# A nanobody against a helical face of a DUF190 protein

The surface this nanobody comes to cover is formed by two helical stretches of a DUF190 domain-containing protein from the Terrabacteria group. One is rich in basic residues and ends in an alanine and a loop glycine. The other mixes nonpolar side chains with polar and charged ones, several of them acidic.

The target sequence, which may be one domain of the protein: MSDGLRLTAFVSDSDLWHHKPVYHEIVRRAQKAGLAGASAFRGIEGYGATGRIHTTRILSLADELPTIVIIVDTRAKIEAFLPQLDELIPGGLATLEPVEILHFSAARQRRAM

The starting nanobody: DVQLVESGGGLVQPGGSLRLSCAASGFTFSTANMSWFRQAPGKEREFIGAISRSGGRTYYADSEKGRFTISRDNSKNTLYLQMNSLRPEDTAVYYCAALSVDDDDDDEPGLYWGQGTLVTVSS

All structures and effects on binding here are a prediction model's presumably sensible guesses, and none has been measured. Residues are numbered sequentially along each chain, with no antibody numbering scheme. Every substitution is in the binder, and each variant is built on the running best and compared with it.

## CDR2 and the start of CDR3

Y59→R in CDR2 with L99→H in CDR3 comes out behind the starting design in the prediction. Neither design docks in a reliable position, so there are no contacts to explain the difference. Chemically, the pair trades an aromatic and an aliphatic side chain for more polar ones.

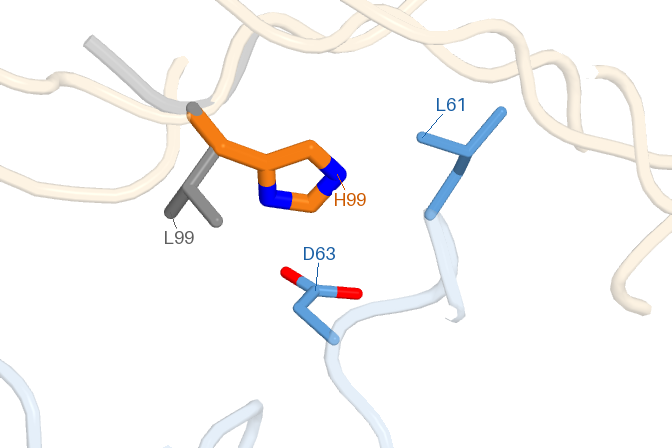
L99→H near target L61 and D63, with the old binder laid onto the new pose, the old side chain gray, the new one orange and target residues blue. In every panel, a dashed line is a polar contact in that particular model; a bond that most other predictions lack is treated as absent in the text.

Y59→I with the same L99→H is also disfavored by the calculation, and the placement stays uncertain. The shared histidine is a natural suspect, but both variants also remove the tyrosine, so the two effects cannot be separated.

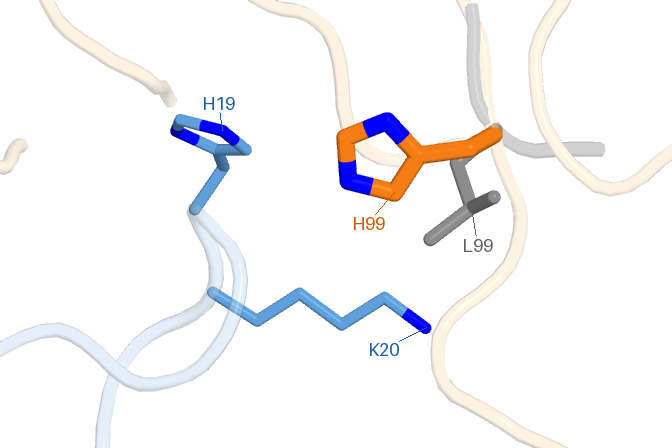
L99→H near target H19 and K20, with the old binder laid onto the new pose.

With R57→T in CDR2 and L99→N, computed binding goes down. Again no trustworthy interface forms. Losing a hydrophobic side chain at 99 may be a common cost in these variants, and the starting design remains the running best.

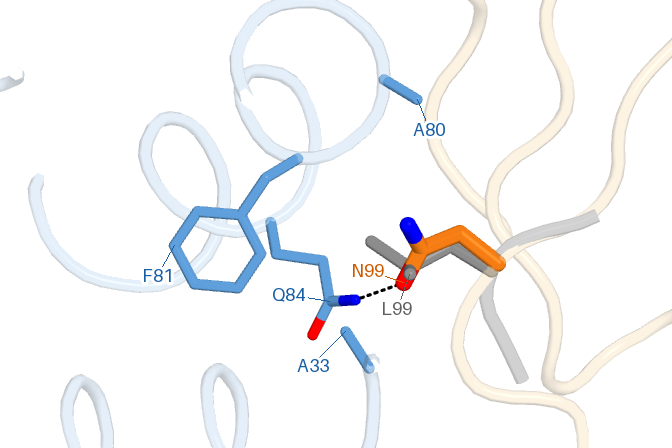
L99→N with target A33, A80, F81 and Q84.

S52→N in CDR2 with S100→I in CDR3 comes out ahead in the prediction. The binder now takes a defined position, with N52 grazing target P83 and E87, and I100 just reaching target K32 and A33. Such light contacts hardly explain the gain, although a β-branched isoleucine might restrict CDR3 to a useful shape. Both substitutions are carried forward.

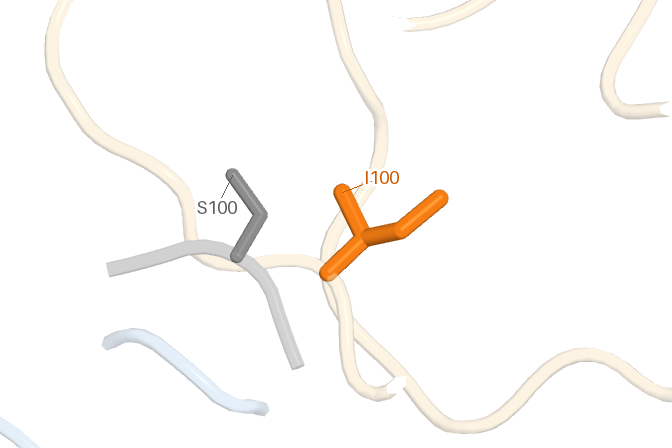
S100→I, with no target residue close enough to be drawn.

## CDR3 and the floor of the interface

D103→E and L111→T, both in CDR3, send computed binding sharply down. In the running best, D103 has no lasting partner, whereas L111 rests against target A76 and K77. The variant loses its defined docking. Threonine is shorter and more polar than leucine and may cover the alanine and the lysine's hydrocarbon stem poorly, though its effect is not isolated.

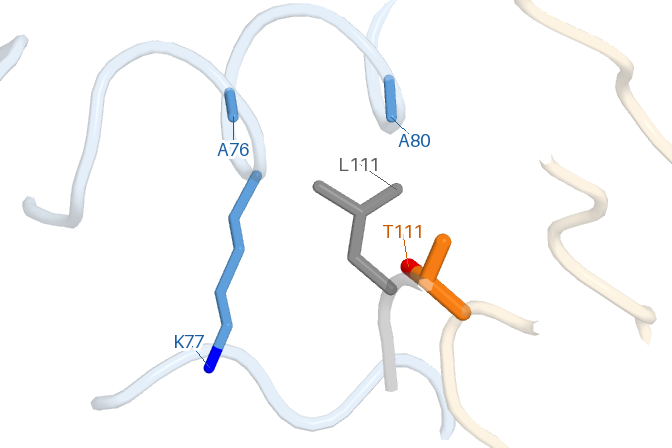
L111→T with target A76, K77 and A80.

S35→Q in CDR1 with D102→W in CDR3 is strongly disfavored by the calculation. S35 lies just within reach of target A80, while D102 leans on target K32 and shares a main-chain hydrogen bond with it. The variant cannot be placed reliably. Glutamine may crowd the alanine, or the bulky indole may pull the loop's backbone out of register.

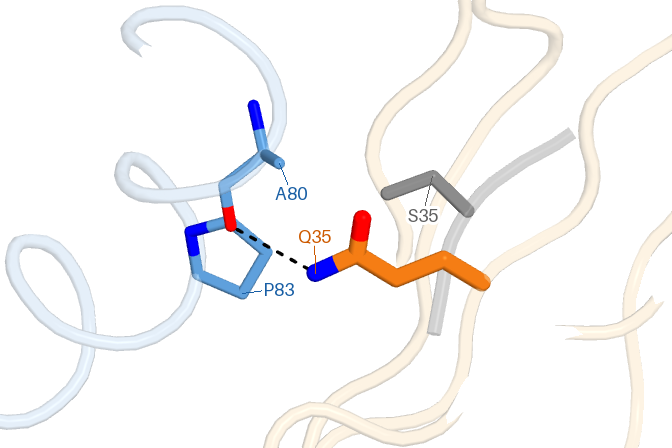
S35→Q with target A80 and P83.

Reverting N52→S while making D105→S in CDR3 leaves computed binding about level. Position 52 gives up its faint contact with target P83 and E87, and neither residue at 105 holds on to the target. Elsewhere, binder F37 meets target E79, binder D103 forms a salt bridge with target K32, and binder G110 makes a backbone hydrogen bond to that lysine, while binder R57 stops packing against target D86. The asparagine thus looks dispensable here, which points to I100 as the likelier source of the earlier gain. The running best keeps N52 and D105.

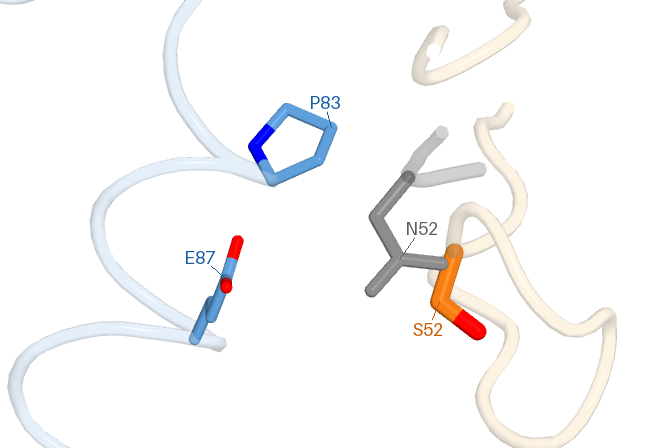
N52→S with target P83 and E87.

Y59→D in CDR2 with G110→L in CDR3 falls far behind in the prediction. Beforehand, Y59 lies against target L82 and the G110 backbone hydrogen-bonds to that of target A33. Afterwards there is no dependable pose. Aspartate replaces a broad ring with a negative charge near an acidic helix, and leucine may not fit where glycine lets two backbones approach.

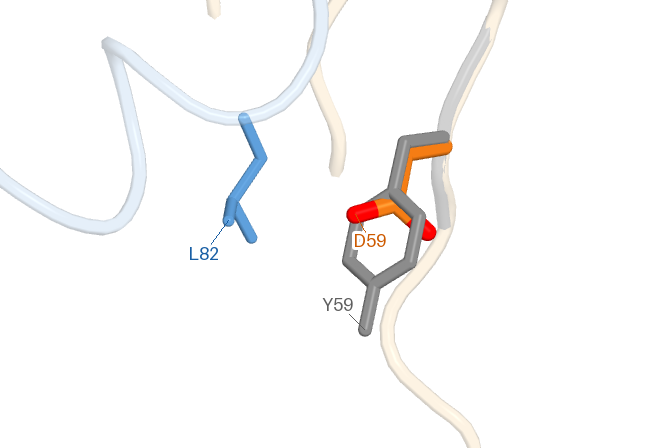
Y59→D beside target L82, with the variant laid onto the earlier design's pose.

The calculation heavily disfavors the CDR3 pair D102→L and P109→Y. The original residues sit against neighboring target positions, D102 on K32 and P109 on A33, and the variant has no settled position. Large side chains may be hard to accommodate where the loop wraps this helix end.

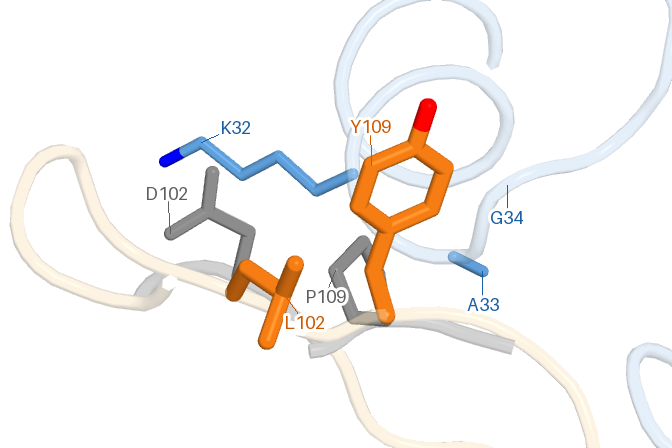
P109→Y and D102→L with target K32, A33 and G34.

Combining L99→I with G110→D, both in CDR3, takes computed binding a long way down. L99 normally bridges the two helices, contacting target A33, A80 and F81, while G110 bonds to the A33 backbone. The docking becomes uncertain. Isoleucine keeps the hydrophobicity but branches closer to the main chain, and aspartate adds bulk and charge at a close approach, so either could contribute.

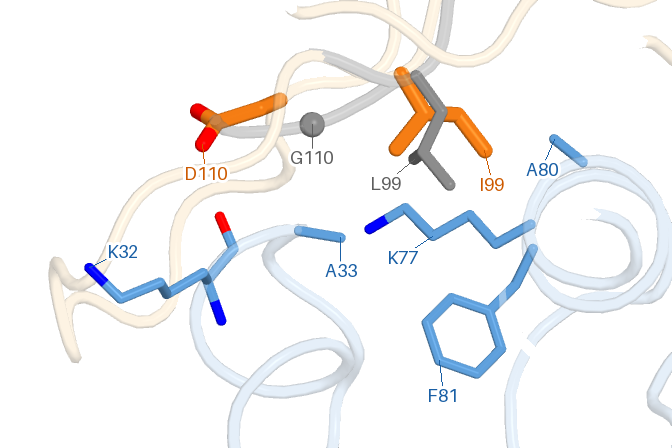
L99→I and G110→D with target K32, A33, K77, A80 and F81, the variant laid onto the earlier design's pose.

S35→G in CDR1 with D103→R in CDR3 comes out far behind in the prediction. The old contacts say little about why the pose is lost, since S35 only brushes target A80 and D103 has no stable partner. Glycine may loosen the strand it sits in, or arginine may be repelled by the target's basic helix.

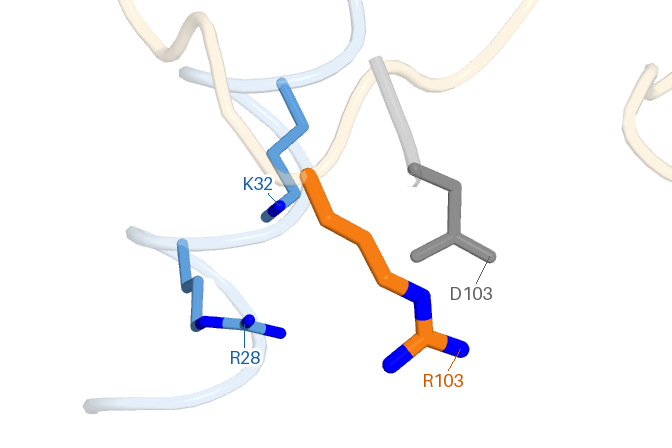
D103→R near target R28 and K32, with the variant laid onto the earlier design's pose.

For S35→Y together with L111→T, computed binding drops steeply. No clear docking survives. A large ring replaces the serine beside target A80, and the leucine that covered target A76 and K77 is removed again. Serine at 35 and leucine at 111 both look worth keeping, although neither has been changed alone.

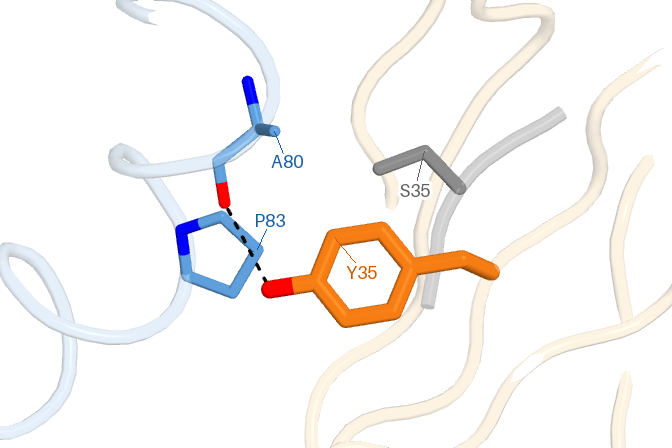
S35→Y with target A80 and P83.

A50→K in CDR2 with L99→F in CDR3 is strongly disfavored by the calculation. A50 sits against target P83, and L99 fits among target A33, A80 and F81. Both substitutions enlarge residues at nonpolar contacts, and lysine brings a charge as well. Overcrowding is a plausible reason why the variant finds no convincing position.

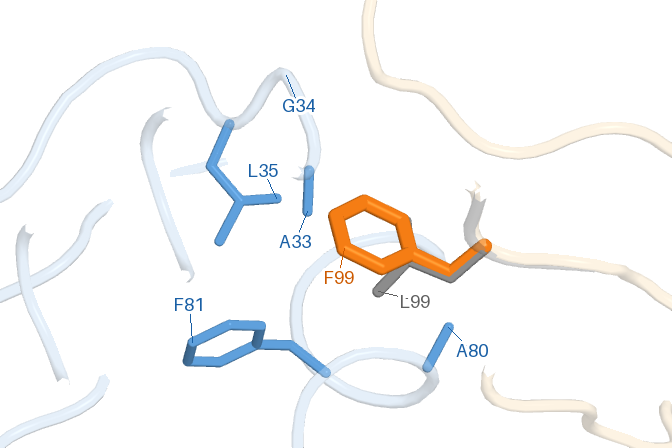
L99→F with target A33, G34, L35, A80 and F81, the variant laid onto the earlier design's pose.

## The charged edges and the helix ends

With R57→K in CDR2 and D103→F in CDR3, computed binding goes up. R57 had both packing and a salt bridge with target D86, whereas K57 only skims P83 and D86. F103 makes glancing contact with target R28 and K32, where aspartate had nothing steady. An aromatic ring can lie along such long basic side chains, but with a salt bridge lost, the contacts do not readily explain the improvement. Both substitutions enter the running best.

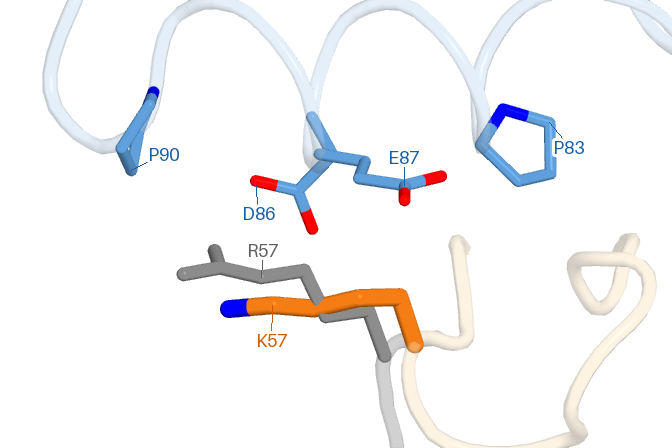
R57→K with target P83, D86, E87 and P90.

N33→D in CDR1 with P109→G in CDR3 is favored by the calculation. Binder N33 hydrogen-bonded to the backbone of target A80 and lay against Q84; D33 instead rests on target P83 and hydrogen-bonds to Q84. P109 pressed on target A33 and G34, while G109 touches those residues and K32 only lightly.

The effects spread across the interface. Binder R53 gains a salt bridge to target E87, and binder K57 now packs and pairs its charge with target D86. Binder Y59, L99 and V101 lose contacts with target L82, L35 and A33, respectively. The nanobody may be settling slightly differently, with better charge pairing along the acidic edge, but neither substitution can take sole credit. Both are carried forward.

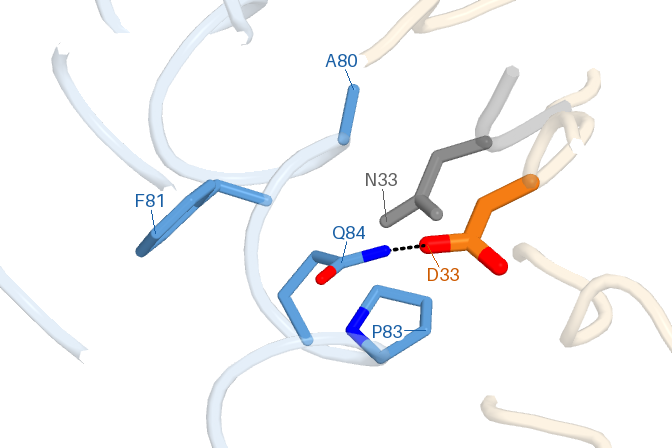
N33→D with target A80, F81, P83 and Q84.

L99→I with F103→Y, both in CDR3, comes out behind in the prediction. Isoleucine keeps leucine's partners, target A33, A80 and F81. F103 by now lies against target R28 and R29, whereas tyrosine only brushes R29 and Q84. The cost could come from a subtly poorer fit at 99 or from accommodating the added hydroxyl, and the contacts do not settle which.

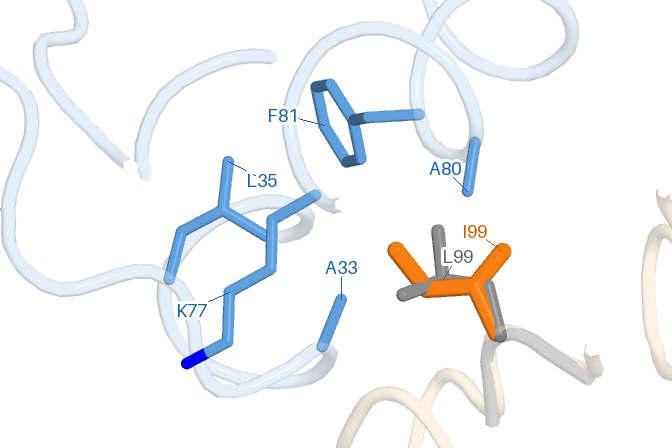
L99→I with target A33, L35, K77, A80 and F81.

K57→N in CDR2 with G109→W in CDR3 brings computed binding down sharply, and the pose becomes unreliable. Short, neutral asparagine cannot reproduce the lysine's salt bridge to target D86. Tryptophan, meanwhile, puts a large ring where glycine passed close to target K32, A33 and G34. The result resembles the earlier variant with tyrosine at 109 and suggests limited room there.

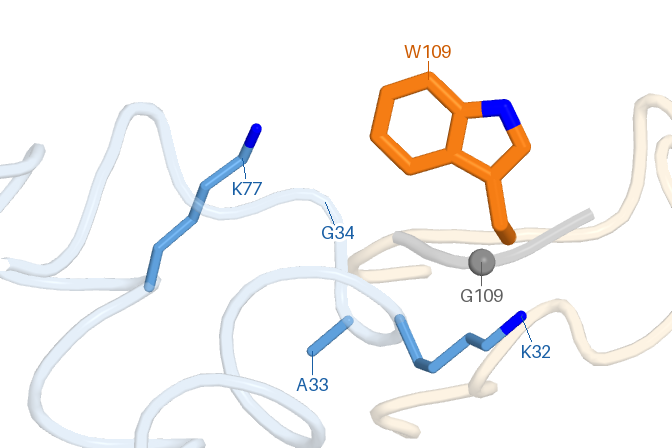
G109→W with target K32, A33, G34 and K77.

The CDR3 pair D102→E and F103→Q finishes about even with the running best in the prediction. E102 preserves the main-chain hydrogen bond to target K32 and adds packing against it. Q103 loses the ring's contacts with target R28 and R29, and binder D105 loses its salt bridge to K32. Gains and losses may cancel, or these edge contacts may matter little. Neither substitution is kept.

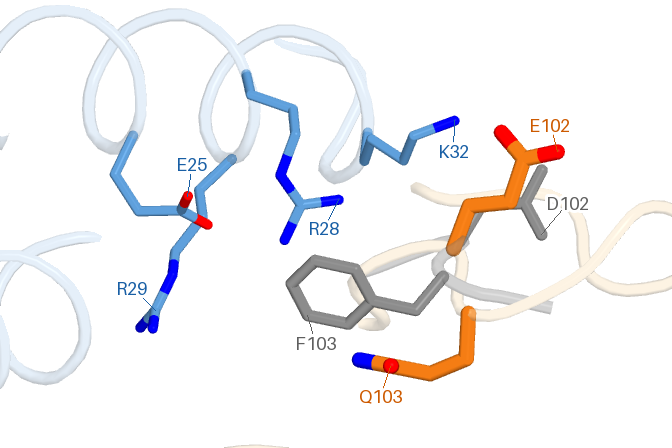
F103→Q and D102→E with target E25, R28, R29 and K32.

## The interface as a whole

The overall best design carries N33→D, S52→N, R57→K, S100→I, D103→F and P109→G. It comes out far ahead of the starting nanobody in the prediction, and its interface is modelled with moderate confidence.

Its sequence: DVQLVESGGGLVQPGGSLRLSCAASGFTFSTADMSWFRQAPGKEREFIGAINRSGGKTYYADSEKGRFTISRDNSKNTLYLQMNSLRPEDTAVYYCAALIVDFDDDDEGGLYWGQGTLVTVSS

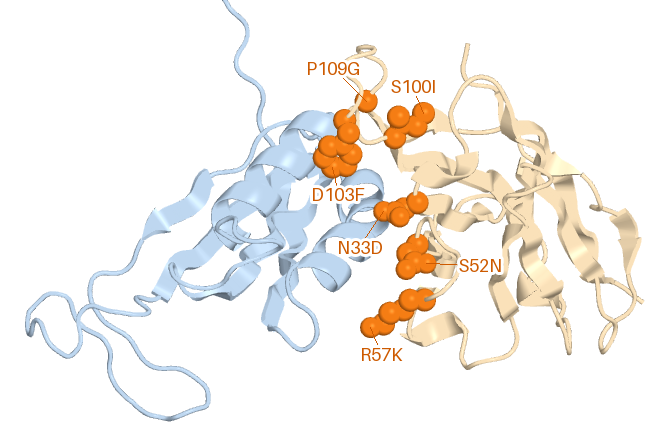
The whole final complex, with the target pale blue, the binder pale orange and side chains that differ from the start as orange spheres.

The predictions favor a closely fitted nonpolar center. Binder L99 spans target A33, A80 and F81, binder A50 meets P83, and binder L111 covers A76 and K77. The nanobody's framework extends this patch, with F37 and W113 on target A76 and F47 on target E79.

At the end of the basic helix, they favor a CDR3 that can make backbone hydrogen bonds, from D102 to target K32 and from G110 to target A33. The preferred loop has isoleucine at 100, glycine at 109 and 110, and an acidic residue at 102, where glutamate also appears acceptable. Binder V101 packs against K32 and Q84, and binder D105 pairs with K32. Phenylalanine at 103 covers target R28 and R29, but seems replaceable by glutamine when E102 is present.

Along the acidic edge, the modelled interface uses positive charges and hydrogen-bonding groups: binder R53 pairs with target E87, binder K57 and Y59 engage D86, and binder D33 bonds to Q84.

Because substitutions come in pairs, advice on any one position is an inference. Still, the predictions disfavor every variant that replaces binder S35, A50, Y59, L99, G110 or L111, as well as those with a short neutral residue at 57 or a bulky hydrophobic or aromatic one at 102 or 109. They favor keeping the central leucines, leaving the close approaches small, and meeting the target's acidic edge with long basic side chains.